# Designing a minibinder against a DUF11 domain-containing protein

The target is a DUF11 domain-containing protein from Sphingomonadales.

Target sequence: MNVSILVKSLAGSIAMMAMASPALAAAQATPAASAQAPAAVSLKIDVMIEKTVTENGVSKVQLVDPKVVVPGDKLVYTLRYHNAGGLPAVNYVMTNPLPSAVLLAPDGAPGTDVSVDGGKTWGKLDALKVTATDGSPRAAAAADVTHIRWTIAQIAPGASGEVQYHGIVR

Starting binder: MEFKKLGKVILRFPMKFKNSNIEIEAPNILRLKGESEEEFEKRAKEEMKKAREEFKKEYGLED

The predicted pose of the binder on its target:
């Protein structure tokens, strides 16, 4: 007989109910009757500077508050979203133009759809081409990216989330 | 056109639209080394104007 297994099963159920906590459950129960409004997604974008620090031959990455930047500085943009509405946002498309002073870092937005032509066409970066100066096609690189697009399958009412991309100052 | 200054190194442009529940607080424009405050603000306003038009088109939004 294994009391640990029984406790883990009960704790699992309690943990699931605790993750849906009385505060979250009360908020869902209380506003649910009055929160039949459509989805209402807000977007906040934050930027941090990515700093590499080496200690005892070990490099690690820290995010620090923004300061005056120079070409080559590494940036992390965080797009924070929140659905304040009463209905889920389904297949929510979040399109973000890169600031003109920012290049997409190599592998800076893995798995996303991007545009290299100002939002006219979209695809995975490794499937895109650009016209070189001699008029011939070449494979697109991260530095050619003008826009990034995320598709979020669902944002439940009251839910928040975030996506990130890494940039380099031009 | 209005911006929100976070110290002397970031300008933020909160964007609200009349026909949508969408609020966007973007872009975040960082000050470049060698820019005067006036040059930074001018560049940031140009960036905000451009970004606002792109968001309006992308999300079908109106002022």
């Amino acid at each position: 007989m294994n009391v640990s297994i029984l406790v883990k099963s009960l704790a699992g159920s309690i943990a699931m109910m605790a993750m849906a906590s009385p505060a979250l459950a009360a908020a869902q129960a209380t506003p649910a009757a009055s929160a039949q409004a459509p989805a209402a997604v807000s977007l906040k974008i934050d930027v941090m500077i990515e700093k590499t620090v080496t200690e005892n031959g070990v490099s690690k990455v820290q995010l620090v508050d923004p300061k005056v930047v120079v070409p080559g500085d590494k940036l992390v943009y965080t797009l924070r979203y929140h659905n304040a509405g009463g209905l889920p946002a389904v297949n929510y498309v979040m399109t973000n133009p890169l600031p003109s002073a920012v290049l997409l870092a190599p592998d800076g937005a893995p798995g996303t759809d991007v545009s290299v032509d100002g939002g006219k066409t979209w695809g995975k970066l490794d499937a895109l081409k650009v016209t070189a100066t001699d008029g011939s096609p070449r494979a697109a690189a991260a530095a050619d990216v003008t826009h990034i697009r995320w598709t979020i399958a669902q944002i439940a009412p009251g839910a928040s989330g975030e996506v990130q991309y890494h940039g380099i100052v031009r | 056109m209005e911006f929100k200054k976070l110290g002397k190194v970031i300008l933020r442009f909160p964007m609200k639209f009349k026909n949508s529940n969408i609020e966007i607080e973007a872009p975040n424009i960082l000050r470049l080394k060698g820019e005067s405050e006036e040059e930074f603000e001018k560049r940031a306003k140009e960036e905000m104007k451009k970004a606002r038009e792109e968001f309006k088109k992308e999300y079908g939004l109106e002022d």

All structures and binding outcomes here are computed, not measured.

## 1. N28R+E47Q

With N28R+E47Q on the binder, predicted affinity falls below the baseline, the best design so far. In the starting binder, N28 hydrogen-bonds to the backbone of target I45, and E47 to target S100. The variant cannot be placed reliably on the target, so contacts cannot explain the loss. Both changes are dropped.

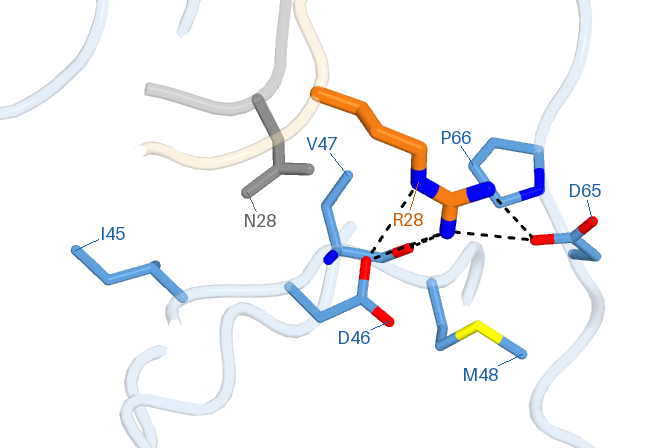
N28R near target I45, D46 and V47, with the old side chain gray, the new one orange and target residues blue. Here and below, any dashes link polar atoms that lie close in one sampled model; the description keeps to bonds found in a majority of the models.

## 2. N28Y+E58L

Given N28Y+E58L, the variant is expected to roughly equal the baseline. Y28 gives up the bond to target I45, instead resting against I45 and P99 and bonding to Y77. On the binder's helix, L58 trades a hydrogen bond to target T95 and a salt bridge with R149 for packing against T95, P97 and H147. The binder also shifts position, obscuring each change's effect. Neither is kept.

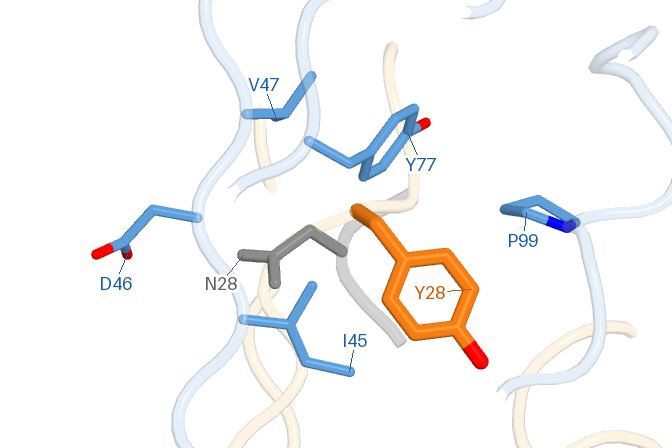
N28Y with target I45, Y77 and P99.

## 3. I22M+F55Y

Once I22M+F55Y is in the sequence, predicted affinity is higher. Strand residue I22 only grazes target V41, whereas the longer methionine reaches L43. On the helix, Y55 preserves phenylalanine's contact with target P97 and adds a hydrogen bond to N96, which its hydroxyl makes possible. The backbone of binder E23 also gains a bond to target S42. Either change could be responsible, and both enter the baseline.

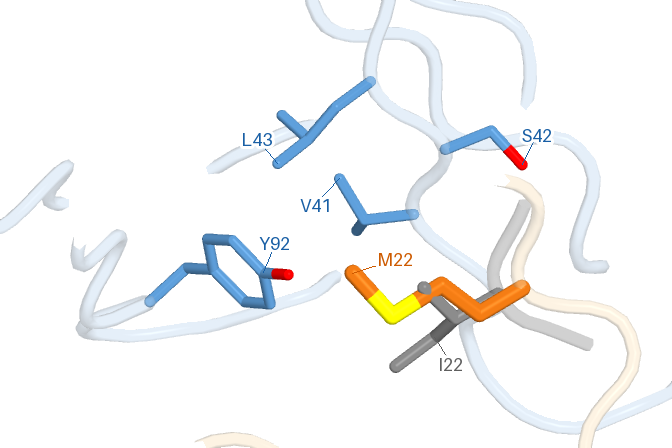
I22M with target V41, S42 and L43.

## 4. A51M+E58L

In the A51M+E58L variant, modelled recognition of the target improves. Helix residue A51 has no lasting contact, but methionine extends to target P97. L58 again replaces glutamate's polar bonds with packing on target T95, P97 and H147. Together they plausibly bury the proline ring in a nonpolar patch, though neither is tested alone. Both are carried forward.

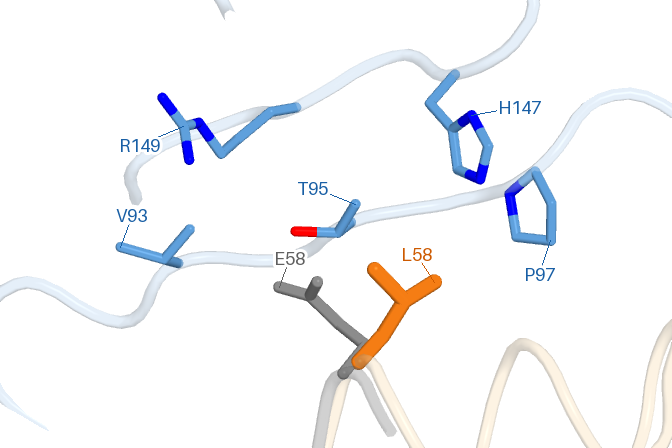
E58L with target T95, P97, H147 and R149.

## 5. N21E+I24Y

With N21E+I24Y, the binder is predicted to hold the target more loosely. Both positions previously make only glancing contact. Now loop residue E21 pairs its backbone with target A39, and strand residue Y24 lies against L43 and I45. However, binder M22 and E25 lose their contacts with target L43, and E23 its bond to S42. The additions may come at the expense of the existing strand pairing. The baseline stands.

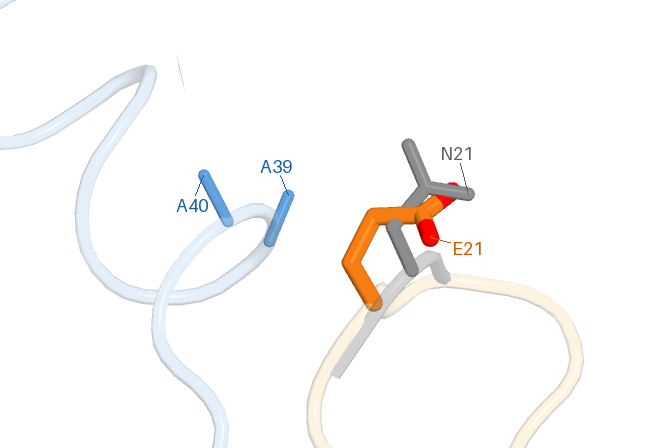
N21E beside target A39 and A40.

## 6. E23D+E47K

The prediction for E23D+E47K is a steep decline from the baseline. Strand residue D23 keeps the backbone pairing with target L43 but loses the bond to S42. On the helix, E47 packs against target S100 and bonds to both its side chain and backbone, while lysine retains only the side-chain bond. Binder A26 and N28 also let go of target I45, and Y55 of N96. Neither change is kept.

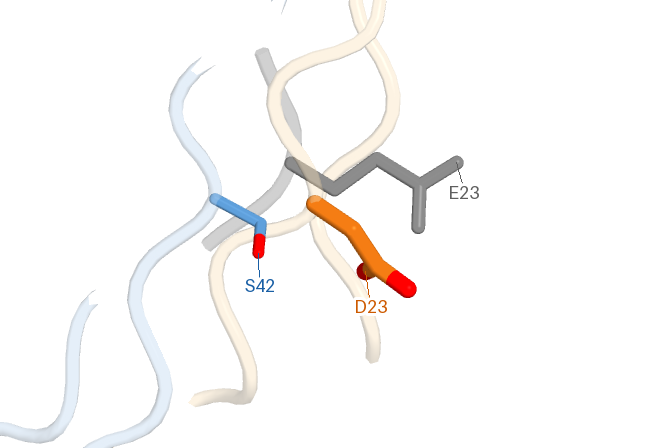
E23D beside target S42.

## 7. E23D

With E23D alone, predicted affinity decreases. The bond to target S42 disappears again, as does binder N28's bond to I45, and new packing on target A40, I45 and P99 does not compensate. Aspartate preserves the charge but is shorter and generally less suited to strands, which may matter here. The milder loss suggests that E47K adds its own penalty in the previous variant. E23 stays.

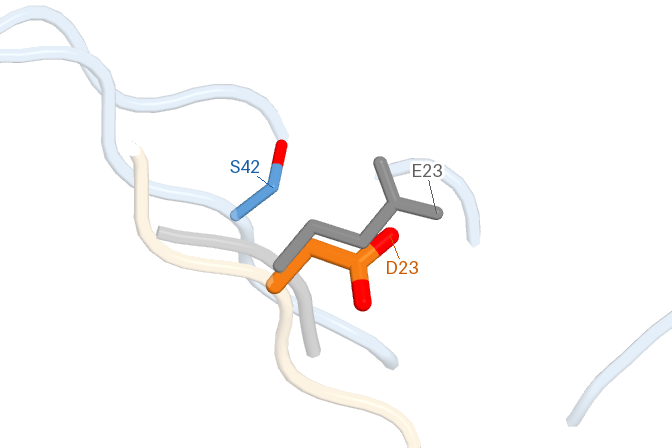
E23D, made alone, beside target S42.

## 8. K33E

Given K33E, the variant is expected to surpass the baseline. This loop position keeps its backbone pairing with target V69 and its contact with V70, but leaves V68. Elsewhere, binder P27 settles against target I45, V47 and Y77 as A26 and N28 lose contacts. An acidic residue may better suit a target loop containing K67, but no salt bridge appears, so that explanation is tentative. K33E joins the baseline.

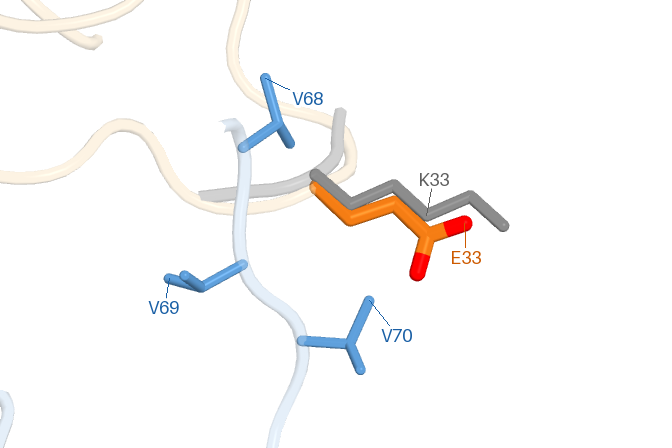
K33E alongside target V68, V69 and V70.

## 9. E54V

Once E54V is introduced, predicted affinity is much lower. Valine still touches target P97 but cannot reproduce glutamate's hydrogen bond to H147. Nearby, binder L58 loses target P97 and K50 loses its bond to S100. The missing polar partner and valine's poor fit to helices probably both contribute. E54 is retained.

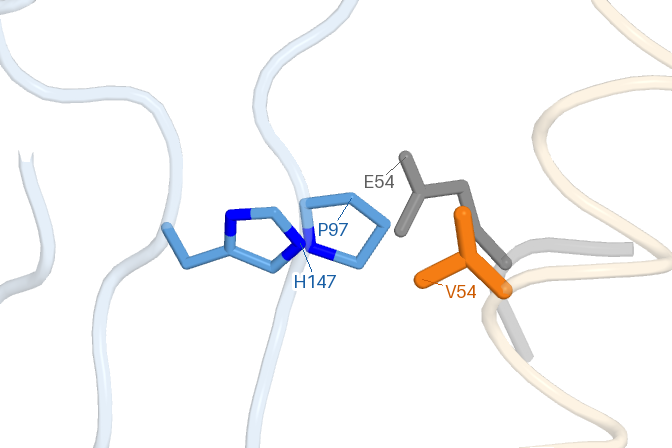
E54V with target P97 and H147.

## 10. E23L+E33K

In the E23L+E33K variant, modelled recognition is poorer. L23 maintains the backbone bonds to target S42 and L43, and K33 keeps the contacts with V69 and V70. The losses lie elsewhere: binder M22 leaves target L43, and P27 leaves I45 and V47, while other residues gain packing. Undoing the favorable K33E could account for the decline, so leucine's effect is unresolved. Both changes are set aside.

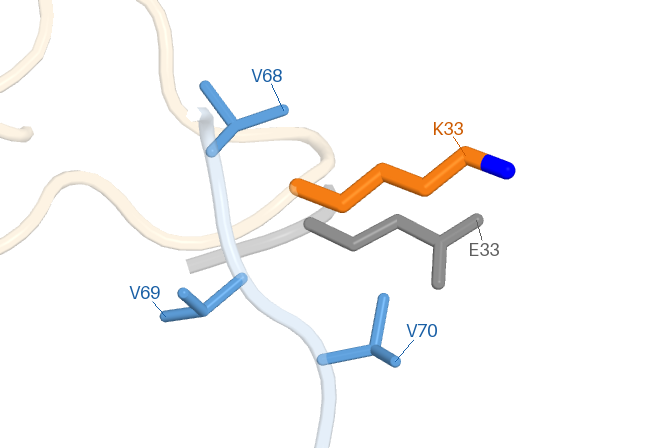
E33K alongside target V68, V69 and V70.

## 11. V9N

With V9N, the binder is predicted to bind less tightly. Loop residue V9 merely brushes target P66, whereas asparagine lies against K67 and V68 without forming a hydrogen bond. Binder P27 loses target V47, and K50 loses S100. Covering a polar amide without giving it a partner may be costly, although the contacts do not settle the cause. V9 stays.

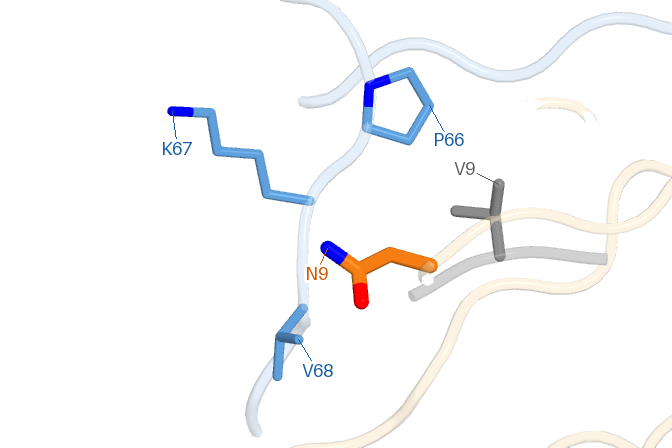
V9N near target P66, K67 and V68.

## 12. A26V

A26V brings a large drop in predicted affinity. Valine turns this strand position's faint contact with target I45 into real packing, but neighboring binder P27 comes away from target V47 and Y77. The branched side chain may crowd the strand into a less favorable arrangement. Alanine is retained.

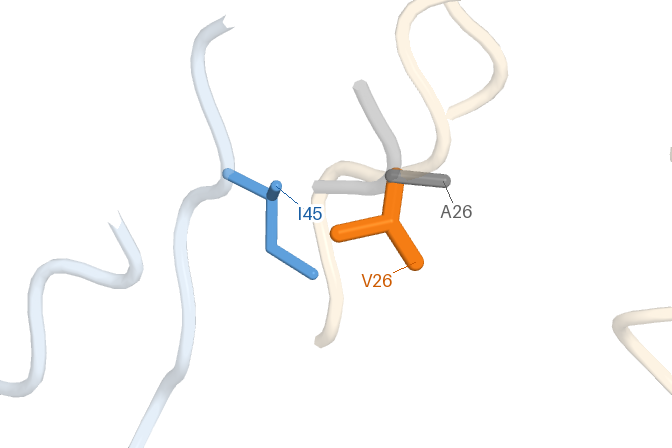
A26V against target I45.

## 13. P27L+Y59F

P27L+Y59F leaves predicted affinity far below the baseline. Leucine at strand position 27 only skims target I45, where proline contacts I45, V47 and Y77. Near the helix's end, F59 lacks tyrosine's hydroxyl, loses the bond to the backbone of target T95 and sits loosely by Y92, V93 and T95. Both sites weaken, so the loss cannot be assigned to one. Neither change is kept.

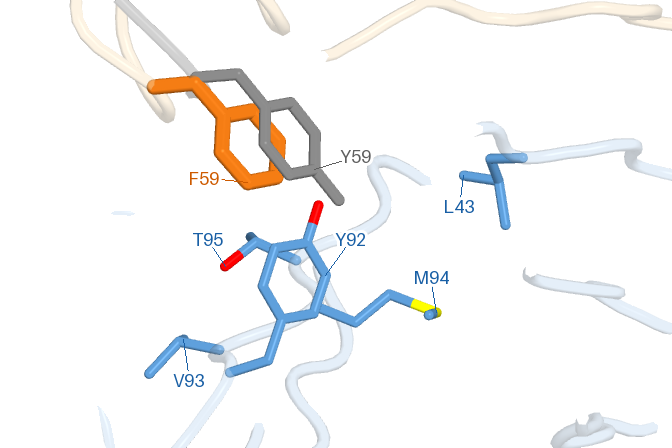
Y59F near target Y92, V93 and T95.

## 14. N28T

Given N28T, the variant is expected to fall short of the baseline. N28 now makes only marginal contact, while threonine bonds to the backbone of target I45 and packs against V47. Yet binder P27 loses those same target residues, and M22 loses L43. Position 28 seems to gain by displacing its neighbor. Asparagine stays.

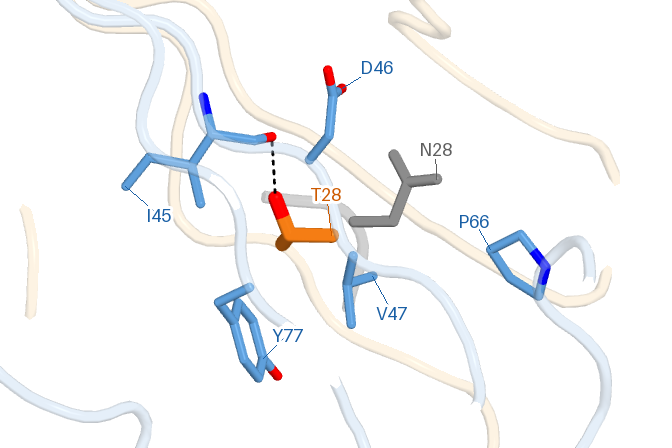
N28T with target I45, D46 and V47.

## 15. L58R

Once L58R is in place, predicted affinity is sharply lower. Arginine retains contact with target T95 but abandons P97 and H147, and binder M22 and P27 also lose packing. A long cation probably fits this patch poorly, especially with target R149 nearby, which paired with the original glutamate. L58 is retained.

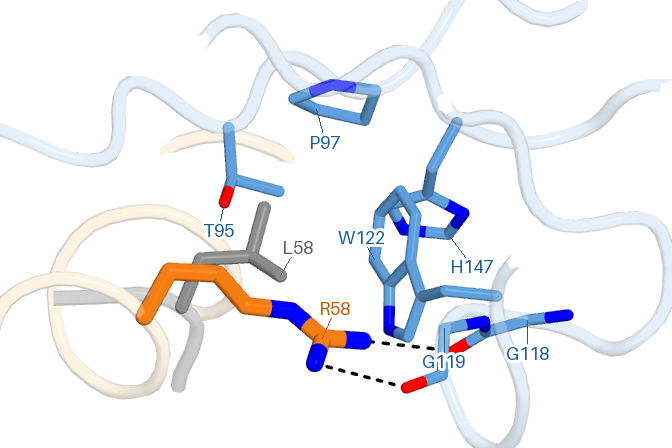
L58R with target T95, P97 and H147.

## 16. K16L+P27Y

In the K16L+P27Y variant, modelled recognition improves. Loop position 16 has no persistent target contact with either side chain. Y27 touches target I45 but gives up proline's contacts with V47 and Y77. Binder N21 and E23 gain backbone pairing with target V41, while the bonds from R12 to target D46, E23 to S42 and E25 to I45 disappear. Removing proline may let the strand realign, but P27L also removes it, in a variant that fares poorly. An indirect effect of L16 is also possible. Both changes are kept.

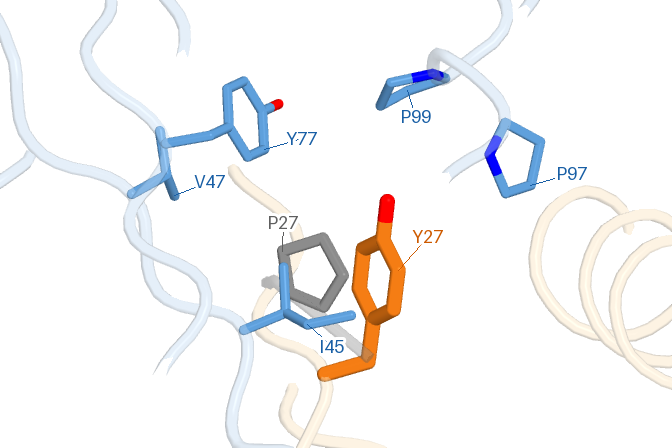
P27Y with target I45, V47 and Y77.

## The best design and what the target favors

The best design combines K16L, I22M, P27Y, K33E, A51M, F55Y and E58L. It is predicted to bind far better than the starting binder, with a confidently modelled interface.

Final binder: MEFKKLGKVILRFPMLFKNSNMEIEAYNILRLEGESEEEFEKRAKEEMKKMREEYKKLYGLED

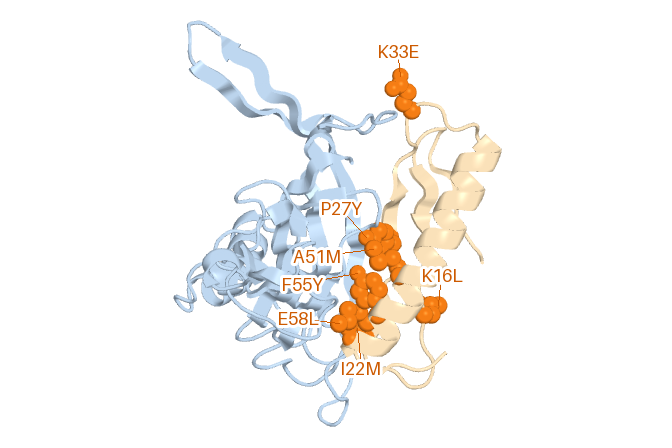
The final complex, with the target pale blue, the binder pale orange and side chains that differ from the start as orange spheres.

The predictions favor backbone pairing along target V41, L43 and I45, supplied by binder N21, E23, E25, A26 and N28, with I24 and Y27 covering the nonpolar side chains. Position 26 does better small, and position 23 prefers glutamate to aspartate. Along target P66 to V70, binder V9, I10 and L30 provide nonpolar packing, while R31 and E33 pair with the V69 backbone. Glutamate is preferred to lysine at 33.

On the helix, the favored arrangement surrounds target P97 with M51, Y55 and L58 and places hydrogen-bonding side chains around them: E47 for target S100, E54 for H147, Y55 for N96 and Y59 for the T95 backbone. Support is most direct for E54 and L58, since the others change only in pairs.

The predictions argue against arginine at 58, valine at 26 or 54, asparagine at 9, threonine at 28 and probably lysine at 47. They also caution against adding a local contact at the expense of the neighboring strand's fit.